Mutating a nanobody against a DUF3781 domain-containing protein

The target was a DUF3781 domain-containing protein, possibly a single domain of it. Its site consisted largely of loops and strands flanked by helices, mixing hydrophobic side chains with charges and exposed backbone. All structures and binding outcomes described here were computed rather than measured.

Target sequence: MGVETAASEELIAGLSKLHTTKLGAERIRRNLSLESEDDVVGWCREQITNPDVKISRKGKNFYVYLDGCEITIHARSCSIITAHVVFKRE

Starting nanobody: EVQLVESGGGLVQPGRSLTLSCAASGFSVSRVQMGWYRQAPGKQRELVAAIFNKIIYYADSVKGRFTISRDNAKNSIYLQMNSLRPEDTALYYCARILVGDYSDDYAYWGQGTQVTVSS

The two are predicted to dock like this:
Amino acid sequence: MGVETAASEELIAGLSKLHTTKLGAERIRRNLSLESEDDVVGWCREQITNPDVKISRKGKNFYVYLDGCEITIHARSCSIITAHVVFKRE
Amino acid sequence: EVQLVESGGGLVQPGRSLTLSCAASGFSVSRVQMGWYRQAPGKQRELVAAIFNKIIYYADSVKGRFTISRDNAKNSIYLQMNSLRPEDTALYYCARILVGDYSDDYAYWGQGTQVTVSS
Repeated sequence: MGVETAASEELIAGLSKLHTTKLGAERIRRNLSLESEDDVVGWCREQITNPDVKISRKGKNFYVYLDGCEITIHARSCSIITAHVVFKRE
Repeated sequence: EVQLVESGGGLVQPGRSLTLSCAASGFSVSRVQMGWYRQAPGKQRELVAAIFNKIIYYADSVKGRFTISRDNAKNSIYLQMNSLRPEDTALYYCARILVGDYSDDYAYWGQGTQVTVSS
């Protein structure tokens, strides 16, 4: 079982704890140009559960990649730290 | 089923314009990153322009000449190509861009539409 598979299982098991702070939500909305009404946590959960998603664990964070976006989640707390658009693979 | 259908390619003289269209089905273009890539003979496929929500990227070689746009009602994206040059000659692909599964499989691709710029 690879590191990405184990990270996916770990994050999915913790989805009920997925949350962010008020400032985190505002940052994500700004970074992704989302509307002020958009459910940031719901949007992130939708990405995590999509079968095309790629999830990796590096240090204390999960990194979630889908649809040209990268979401950073603190693994222990399941707190969404940030998200942003990636146009080129780095 | 995800489908991407490009159209609008053709043979044009340098300095002229073309508009490429991409009709998408099986997903909403408004919720994902979409892009245009091109591949000239003997060269690697390169990203030309991309759009996610209101955020837009252009390759340096096309800035100021090409414009990507999205029509959510028609579930389509477009590439307006002005001031075309011979070096713009390529097969142009519409793509739904995925990040994270990034070997040869990190996008859904259309079949491509040929753009040829020559005298």

Numbering is sequential along each chain, with no antibody scheme. Initially, the nanobody's CDR2 covered target Leu32, Cys69, Val85 and Phe87, while CDR1 and CDR3 gripped the target's Asp67–Gly68 loop. Each step mutated the parent, meaning the best nanobody so far.

Step 1 combined Val32→Asn, Tyr57→Asp and Asp101→Glu. Val32 had rested on target Asp67, Tyr57 on target Phe87 and Lys88, and Asp101 had paired with target Lys54. The variant was predicted to bind more weakly. It could not be placed reliably, but replacing an aromatic ring with a carboxylate beside Phe87 was a plausible cost.

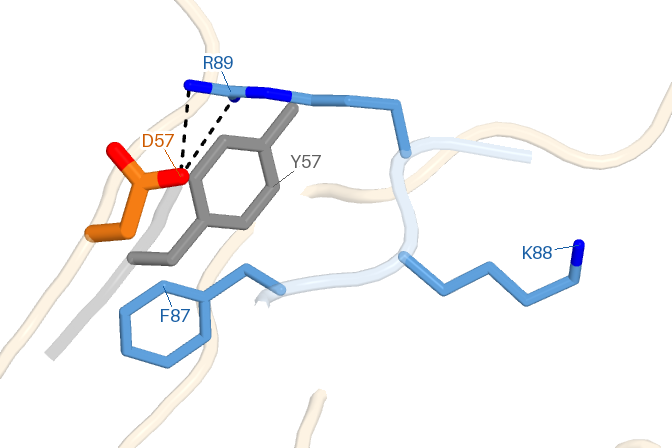
Tyr57→Asp beside target Phe87 and Lys88, with the old side chain gray, the new one orange and target residues blue. Each close-up shows one of several predicted models, with close polar atoms joined by dashes; the discussion ignores those that don't recur across predictions.

Step 2 made Asn53→His, Gly100→Glu and Tyr108→Arg. Asn53 had hydrogen-bonded to the backbone of target Leu32; in CDR3, Gly100 had grazed target Lys54 and Tyr65, and Tyr108 target Asp52. The result was a predicted loss. No dependable structure emerged, so disruption of the asparagine's bond remained only one possibility.

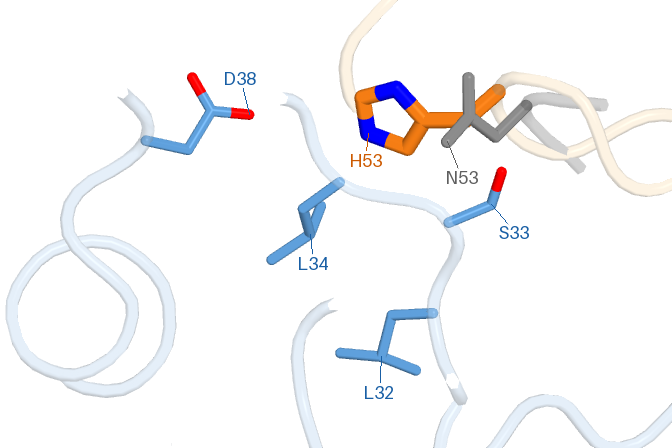
Asn53→His near target Leu32, Ser33 and Leu34.

Step 3 paired Lys54→His with Arg96→Tyr. The nanobody's Lys54 had brushed target Ser33 and Glu35, while Arg96 had formed a salt bridge with target Asp67. These mutations were expected to reduce affinity. The new arrangement was uncertain, but tyrosine cannot supply the positive charge that probably suited Asp67.

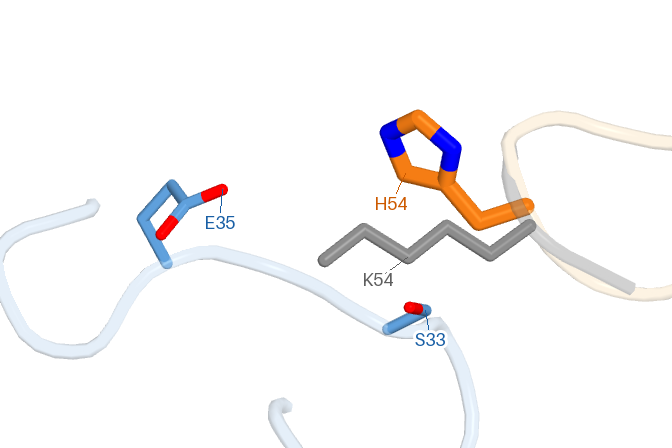
Lys54→His beside target Ser33 and Glu35.

Step 4 tried Tyr102→Glu alone, at a CDR3 residue whose backbone had hydrogen-bonded to target Arg89. By the model, this nanobody was less likely to bind, and its position was unresolved. Glutamate could make the same backbone bond, so that contact did not explain the result.

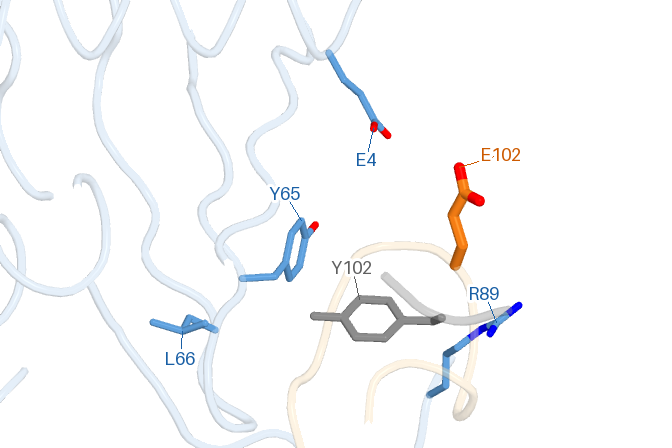
Tyr102→Glu, overlaid on the parent's pose, near target Glu4, Tyr65 and Arg89.

Step 5 introduced Phe52→Tyr in CDR2 and Val99→Trp in CDR3. Phe52 had lain against target Leu32, Cys69 and Val85, and Val99 against target Gly68. The variant was predicted to bind more tightly and became the parent. Tyr52 kept the same neighbours, while Trp99 reached target Lys54 and Tyr65 and hydrogen-bonded to the backbone of target Asp52. Nearby, nanobody Leu98 traded its packing against target Asp67 for backbone bonds to Asp67 and Gly68, and Asp101 lost its salt bridge. The broad indole probably suited the lysine's aliphatic stem and the tyrosine ring, although neither mutation was tested alone.

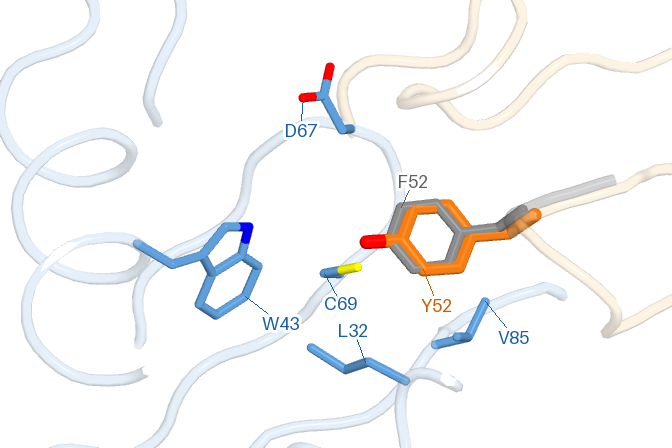
Phe52→Tyr among target Leu32, Trp43, Cys69 and Val85.

Step 6, Tyr102→Phe, removed the hydroxyl from a residue now only skimming target Arg89. Predicted affinity was about the same, and the parent stayed. Phe102 made no lasting contact, suggesting that the hydroxyl had contributed little.

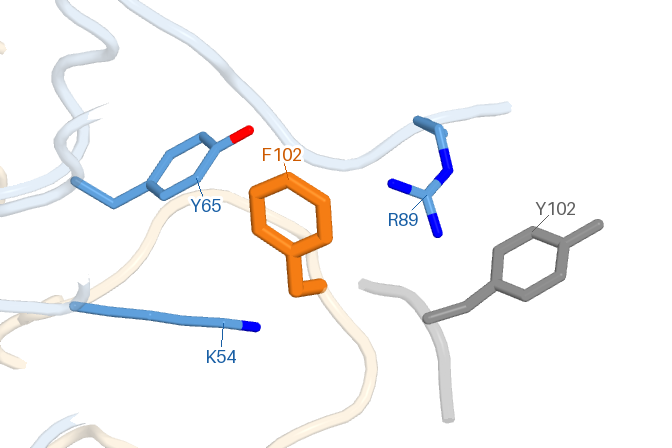
Tyr102→Phe near target Lys54, Tyr65 and Arg89, with the parent overlaid on the new pose.

Step 7 joined Gln33→Thr to the reversion Tyr52→Phe. Gln33, in CDR1, had touched target Gly68 and Phe87 and bonded to the Gly68 backbone; Tyr52 had covered target Leu32, Cys69 and Val85. The pair was expected to reduce affinity. Thr33 kept Phe87 but bonded to the target's Asp67 backbone instead, while Phe52 kept its neighbours and added Phe87. The shorter reach at 33 or the missing hydroxyl at 52 could have been responsible.

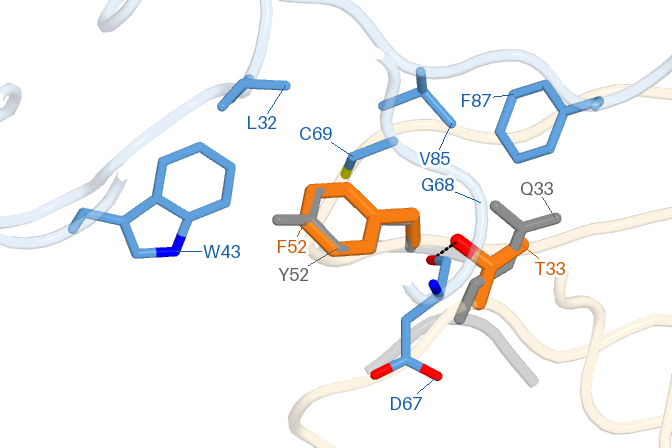
Tyr52→Phe and Gln33→Thr with target Asp67, Gly68, Val85 and Phe87.

Step 8 brought together Tyr52→Leu, Leu98→His and Gly100→Trp. Tyr52 had occupied the target's hydrophobic patch, Leu98 had paired backbones with target Asp67 and Gly68, and Gly100 had just reached target Arg89. A large predicted loss followed, with no trustworthy complex. Losing the ring at 52 or crowding CDR3 might have contributed.

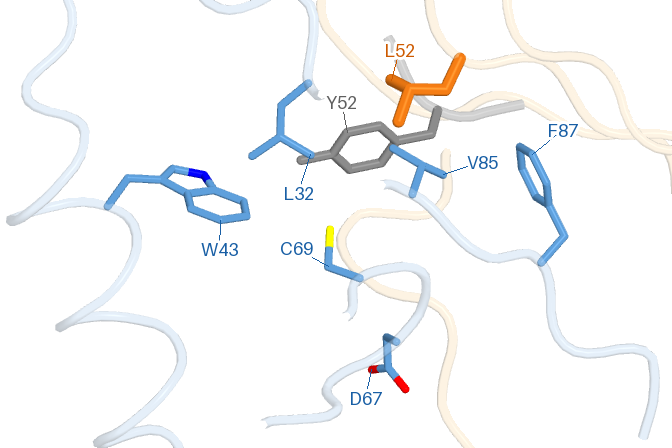
Tyr52→Leu among target Leu32, Cys69, Val85 and Phe87.

Step 9 was Trp99→Tyr. The tryptophan had leaned on target Lys54 and Tyr65 and bonded to the target's Asp52 backbone. Predicted binding hardly changed, and tryptophan was retained. Tyrosine reproduced those contacts, suggesting that either aromatic with a hydrogen-bond donor could serve.

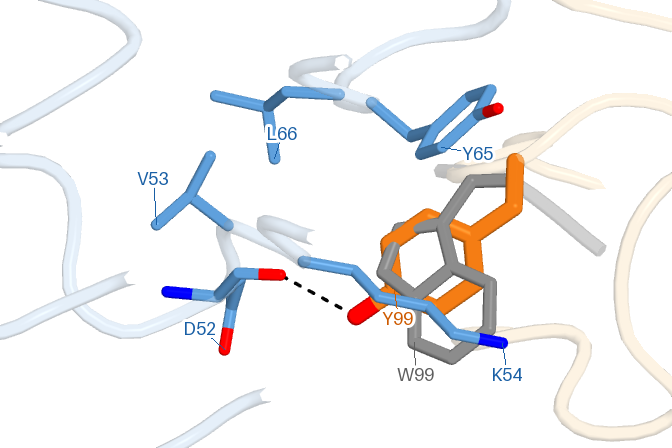
Trp99→Tyr beside target Asp52, Lys54 and Tyr65.

Step 10 combined Tyr52→Leu, Asn53→Gln and Gly100→Asp. Next to Tyr52 on the hydrophobic patch, Asn53 had bonded to the target's Leu32 backbone and touched its Ser33; Gly100 had grazed target Arg89. The variant was predicted to bind far more weakly and had no reliable placement. Leu52, shared with step 8, was a natural suspect, though it was never isolated.

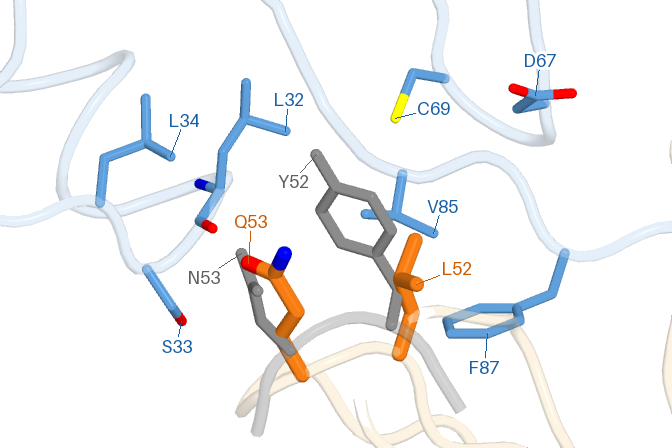
Tyr52→Leu and Asn53→Gln near target Leu32, Ser33, Cys69 and Val85.

Step 11 made Ile97→Thr, at a CDR3 residue in slight contact with target Asp67 and Gly68. Expected affinity stayed level, and the parent was kept. Threonine, also β-branched, sat just as loosely. Nanobody Gln33 gained a backbone bond to Asp67, and framework Tyr37 and Leu47 met target Lys88, without evident benefit.

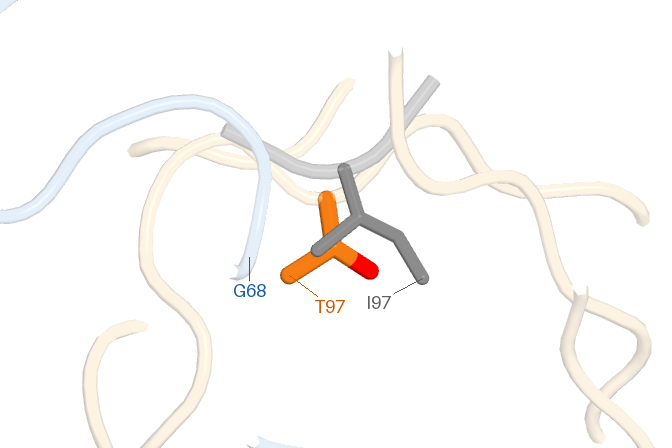
Ile97→Thr beside target Gly68.

Step 12 tested Leu98→His alone, where leucine had paired backbones with target Asp67 and Gly68. The model found it about as likely to bind, and it was not adopted. The nanobody shifted: His98 hydrogen-bonded to Asp67, CDR1 lost contacts with that loop, and CDR2 gained bonds to target Glu46 and Gln47. These changes may have cancelled out, and His98 alone seemed unlikely to explain step 8.

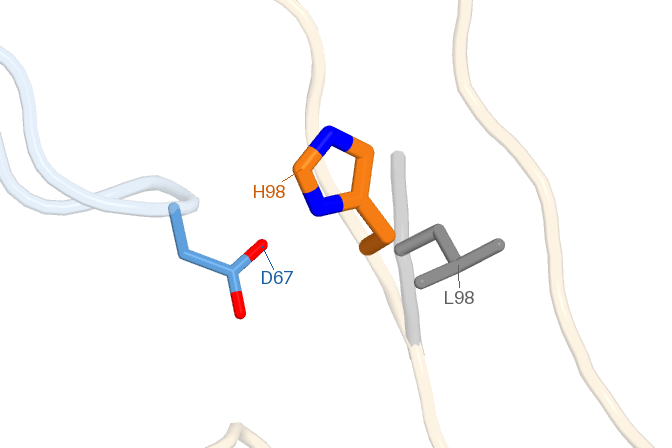
Leu98→His beside target Asp67, with the parent overlaid on the new pose.

Step 13 coupled Trp99→Tyr with Tyr102→Met. Trp99 had engaged target Asp52, Lys54 and Tyr65, whereas Tyr102 had only brushed target Arg89. With no clear predicted gain or loss, the parent remained. Tyr99 preserved the contacts and added target Leu66, and Met102 found no stable partner, so a ring at 102 appeared dispensable here.

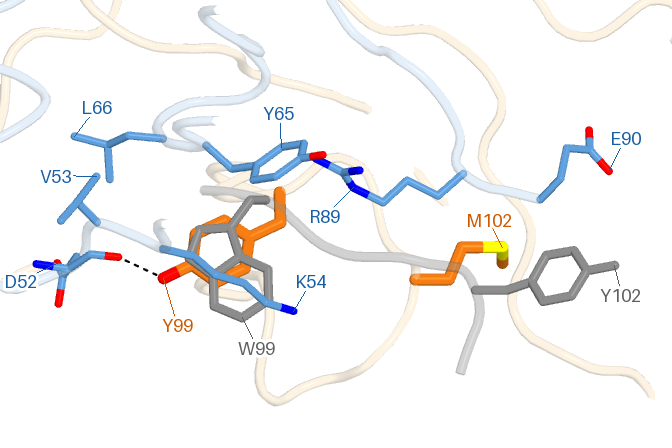
Trp99→Tyr and Tyr102→Met with target Asp52, Lys54, Tyr65 and Arg89.

Step 14, Gly100→Val, added a side chain where CDR3 had scarcely met target Arg89. It was expected to enhance affinity and was carried forward. Val100 nestled against target Val86 and Lys88, and its backbone hydrogen-bonded to Arg89. A compact hydrophobic group probably filled unused space and may have stiffened the loop. Glutamate, tryptophan and aspartate here had accompanied predicted losses, though always alongside other mutations.

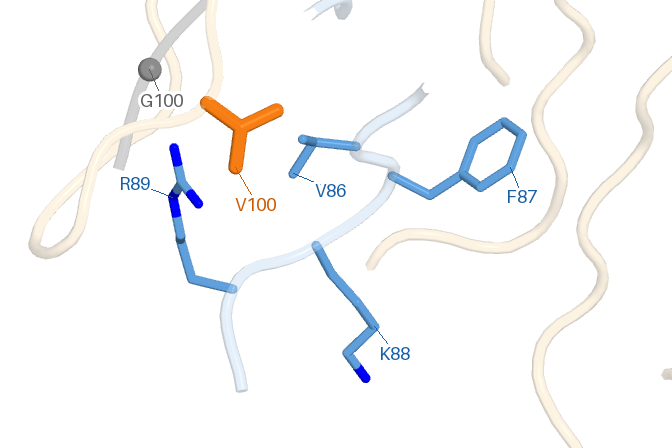
Gly100→Val beside target Val86, Lys88 and Arg89.

Step 15 introduced Val32→Thr, Tyr52→His and Trp99→Tyr. Val32 had touched target Asp67, Tyr52 the hydrophobic patch, and Trp99 target Lys54 and Tyr65. Modelled affinity was essentially unchanged, so none was kept. Thr32 and Tyr99 held the same neighbours, with Tyr99 also bonding to the target's Asp52 backbone. His52 met target Val85 and Phe87 and bonded to the Asp67 backbone, while nanobody Gln33 lost its bond to target Gly68. This tolerance suggested that a flat ring mattered more at 52 than hydrophobicity alone.

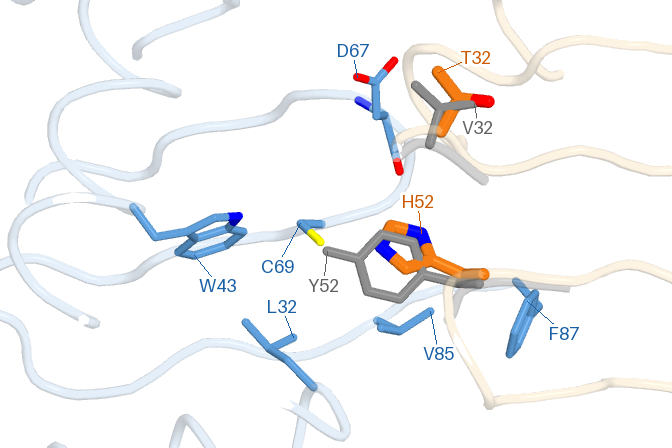
Tyr52→His and Val32→Thr near target Asp67, Val85 and Phe87.

Step 16 altered CDR3 with Ile97→Thr, Leu98→Met and Asp101→Gly. Ile97 had skimmed target Asp67 and Gly68, Leu98 had bonded to their backbones, and Asp101 had regained its salt bridge with target Lys54. The outcome was a predicted gain, making this the parent. Thr97 paired backbones with Gly68, Met98 kept its bonds and reached target Asp52, and the Gly101 backbone bonded to target Tyr65. Framework Tyr37 settled against target Lys88 and Glu90, although nanobody Arg45 approached the like-charged Lys88 and Ile55 left target Phe87. Flexible methionine and glycine may have let the loop seat better, but the credit could not be divided.

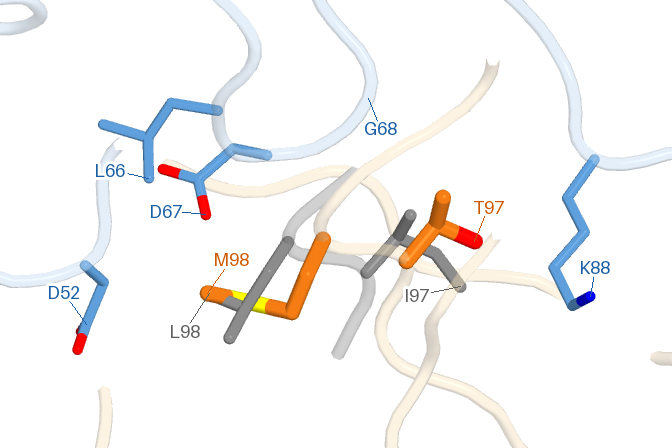
Leu98→Met and Ile97→Thr with target Asp52, Asp67 and Gly68.

Step 17 made Gln33→His, Asn53→Ile and Val100→Tyr. Gln33 had bonded to the target backbone at Gly68 and Val86, Asn53 had done so at Leu32 and Ser33, and Val100 had rested on target Val86 and Lys88. By the model, the variant was far less likely to bind, and its geometry was uncertain. Isoleucine cannot make asparagine's side-chain hydrogen bonds, and the new rings may have fitted poorly.

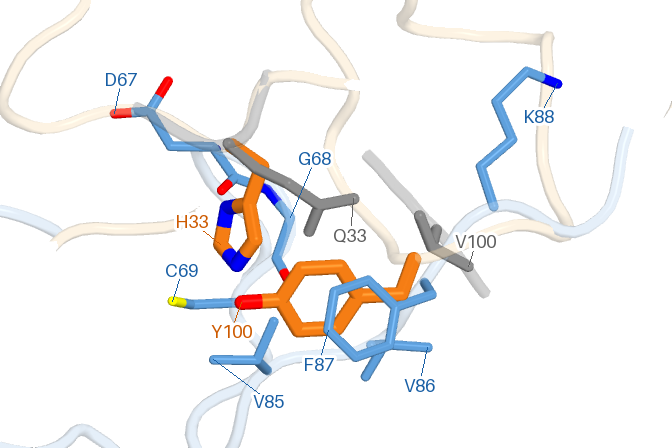
Gln33→His and Val100→Tyr, overlaid on the parent's pose, near target Gly68, Val86, Phe87 and Lys88.

Step 18 changed CDR1 with Val32→Lys and Gln33→Ser. Val32 had contacted target Asp67, and Gln33 had bridged target Gly68 and Val86 beside Phe87. Predicted affinity was similar, and the parent stood. Lys32 still lay against Asp67, Ser33 made only glancing contacts, and framework Tyr37 let go of the target. A new salt bridge between nanobody Arg31 and target Asp38 may have compensated.

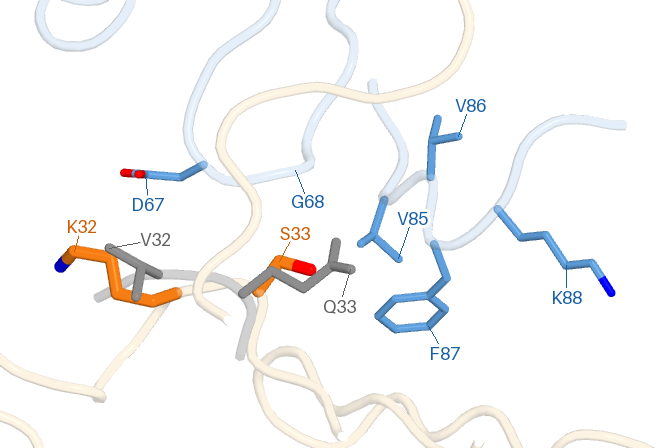
Gln33→Ser and Val32→Lys near target Asp67, Gly68 and Phe87.

The best design overall came from step 16 and was predicted to bind far more tightly than the start, with a confidently modelled interface. It carried Phe52→Tyr, Ile97→Thr, Leu98→Met, Val99→Trp, Gly100→Val and Asp101→Gly.

Final nanobody: EVQLVESGGGLVQPGRSLTLSCAASGFSVSRVQMGWYRQAPGKQRELVAAIYNKIIYYADSVKGRFTISRDNAKNSIYLQMNSLRPEDTALYYCARTMWVGYSDDYAYWGQGTQVTVSS

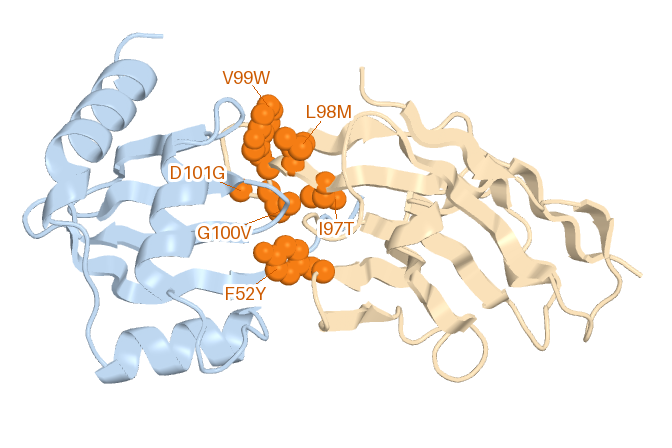
The final complex, with the target pale blue, the nanobody pale orange and side chains that differ from the start as orange spheres.

Against this target, the predictions favored a CDR3 that paired its backbone at 97 and 98 with the target's Asp67–Gly68 loop, with Arg96 supplying a countercharge. They favored tryptophan or tyrosine at 99 against target Lys54 and Tyr65, and a compact valine at 100 against target Val86 and Lys88, the only mutation to give a predicted gain alone. Thr97, Met98 and Gly101 were favored as a group, and the salt bridge from 101 was dispensable. In CDR2, the preferred pattern was a ring at 52 over target Val85, asparagine at 53 for backbone hydrogen bonds, and Tyr57 against target Phe87. Nanobody Gln33 was well connected, though replaceable by serine alongside Lys32.

The predictions argued most directly against glutamate at nanobody position 102. Less certainly, because these came in combinations, they disfavored leucine at 52, aspartate at 57, threonine or histidine at 33, acidic or bulky aromatic residues at 100, and replacing Asn53 or Arg96.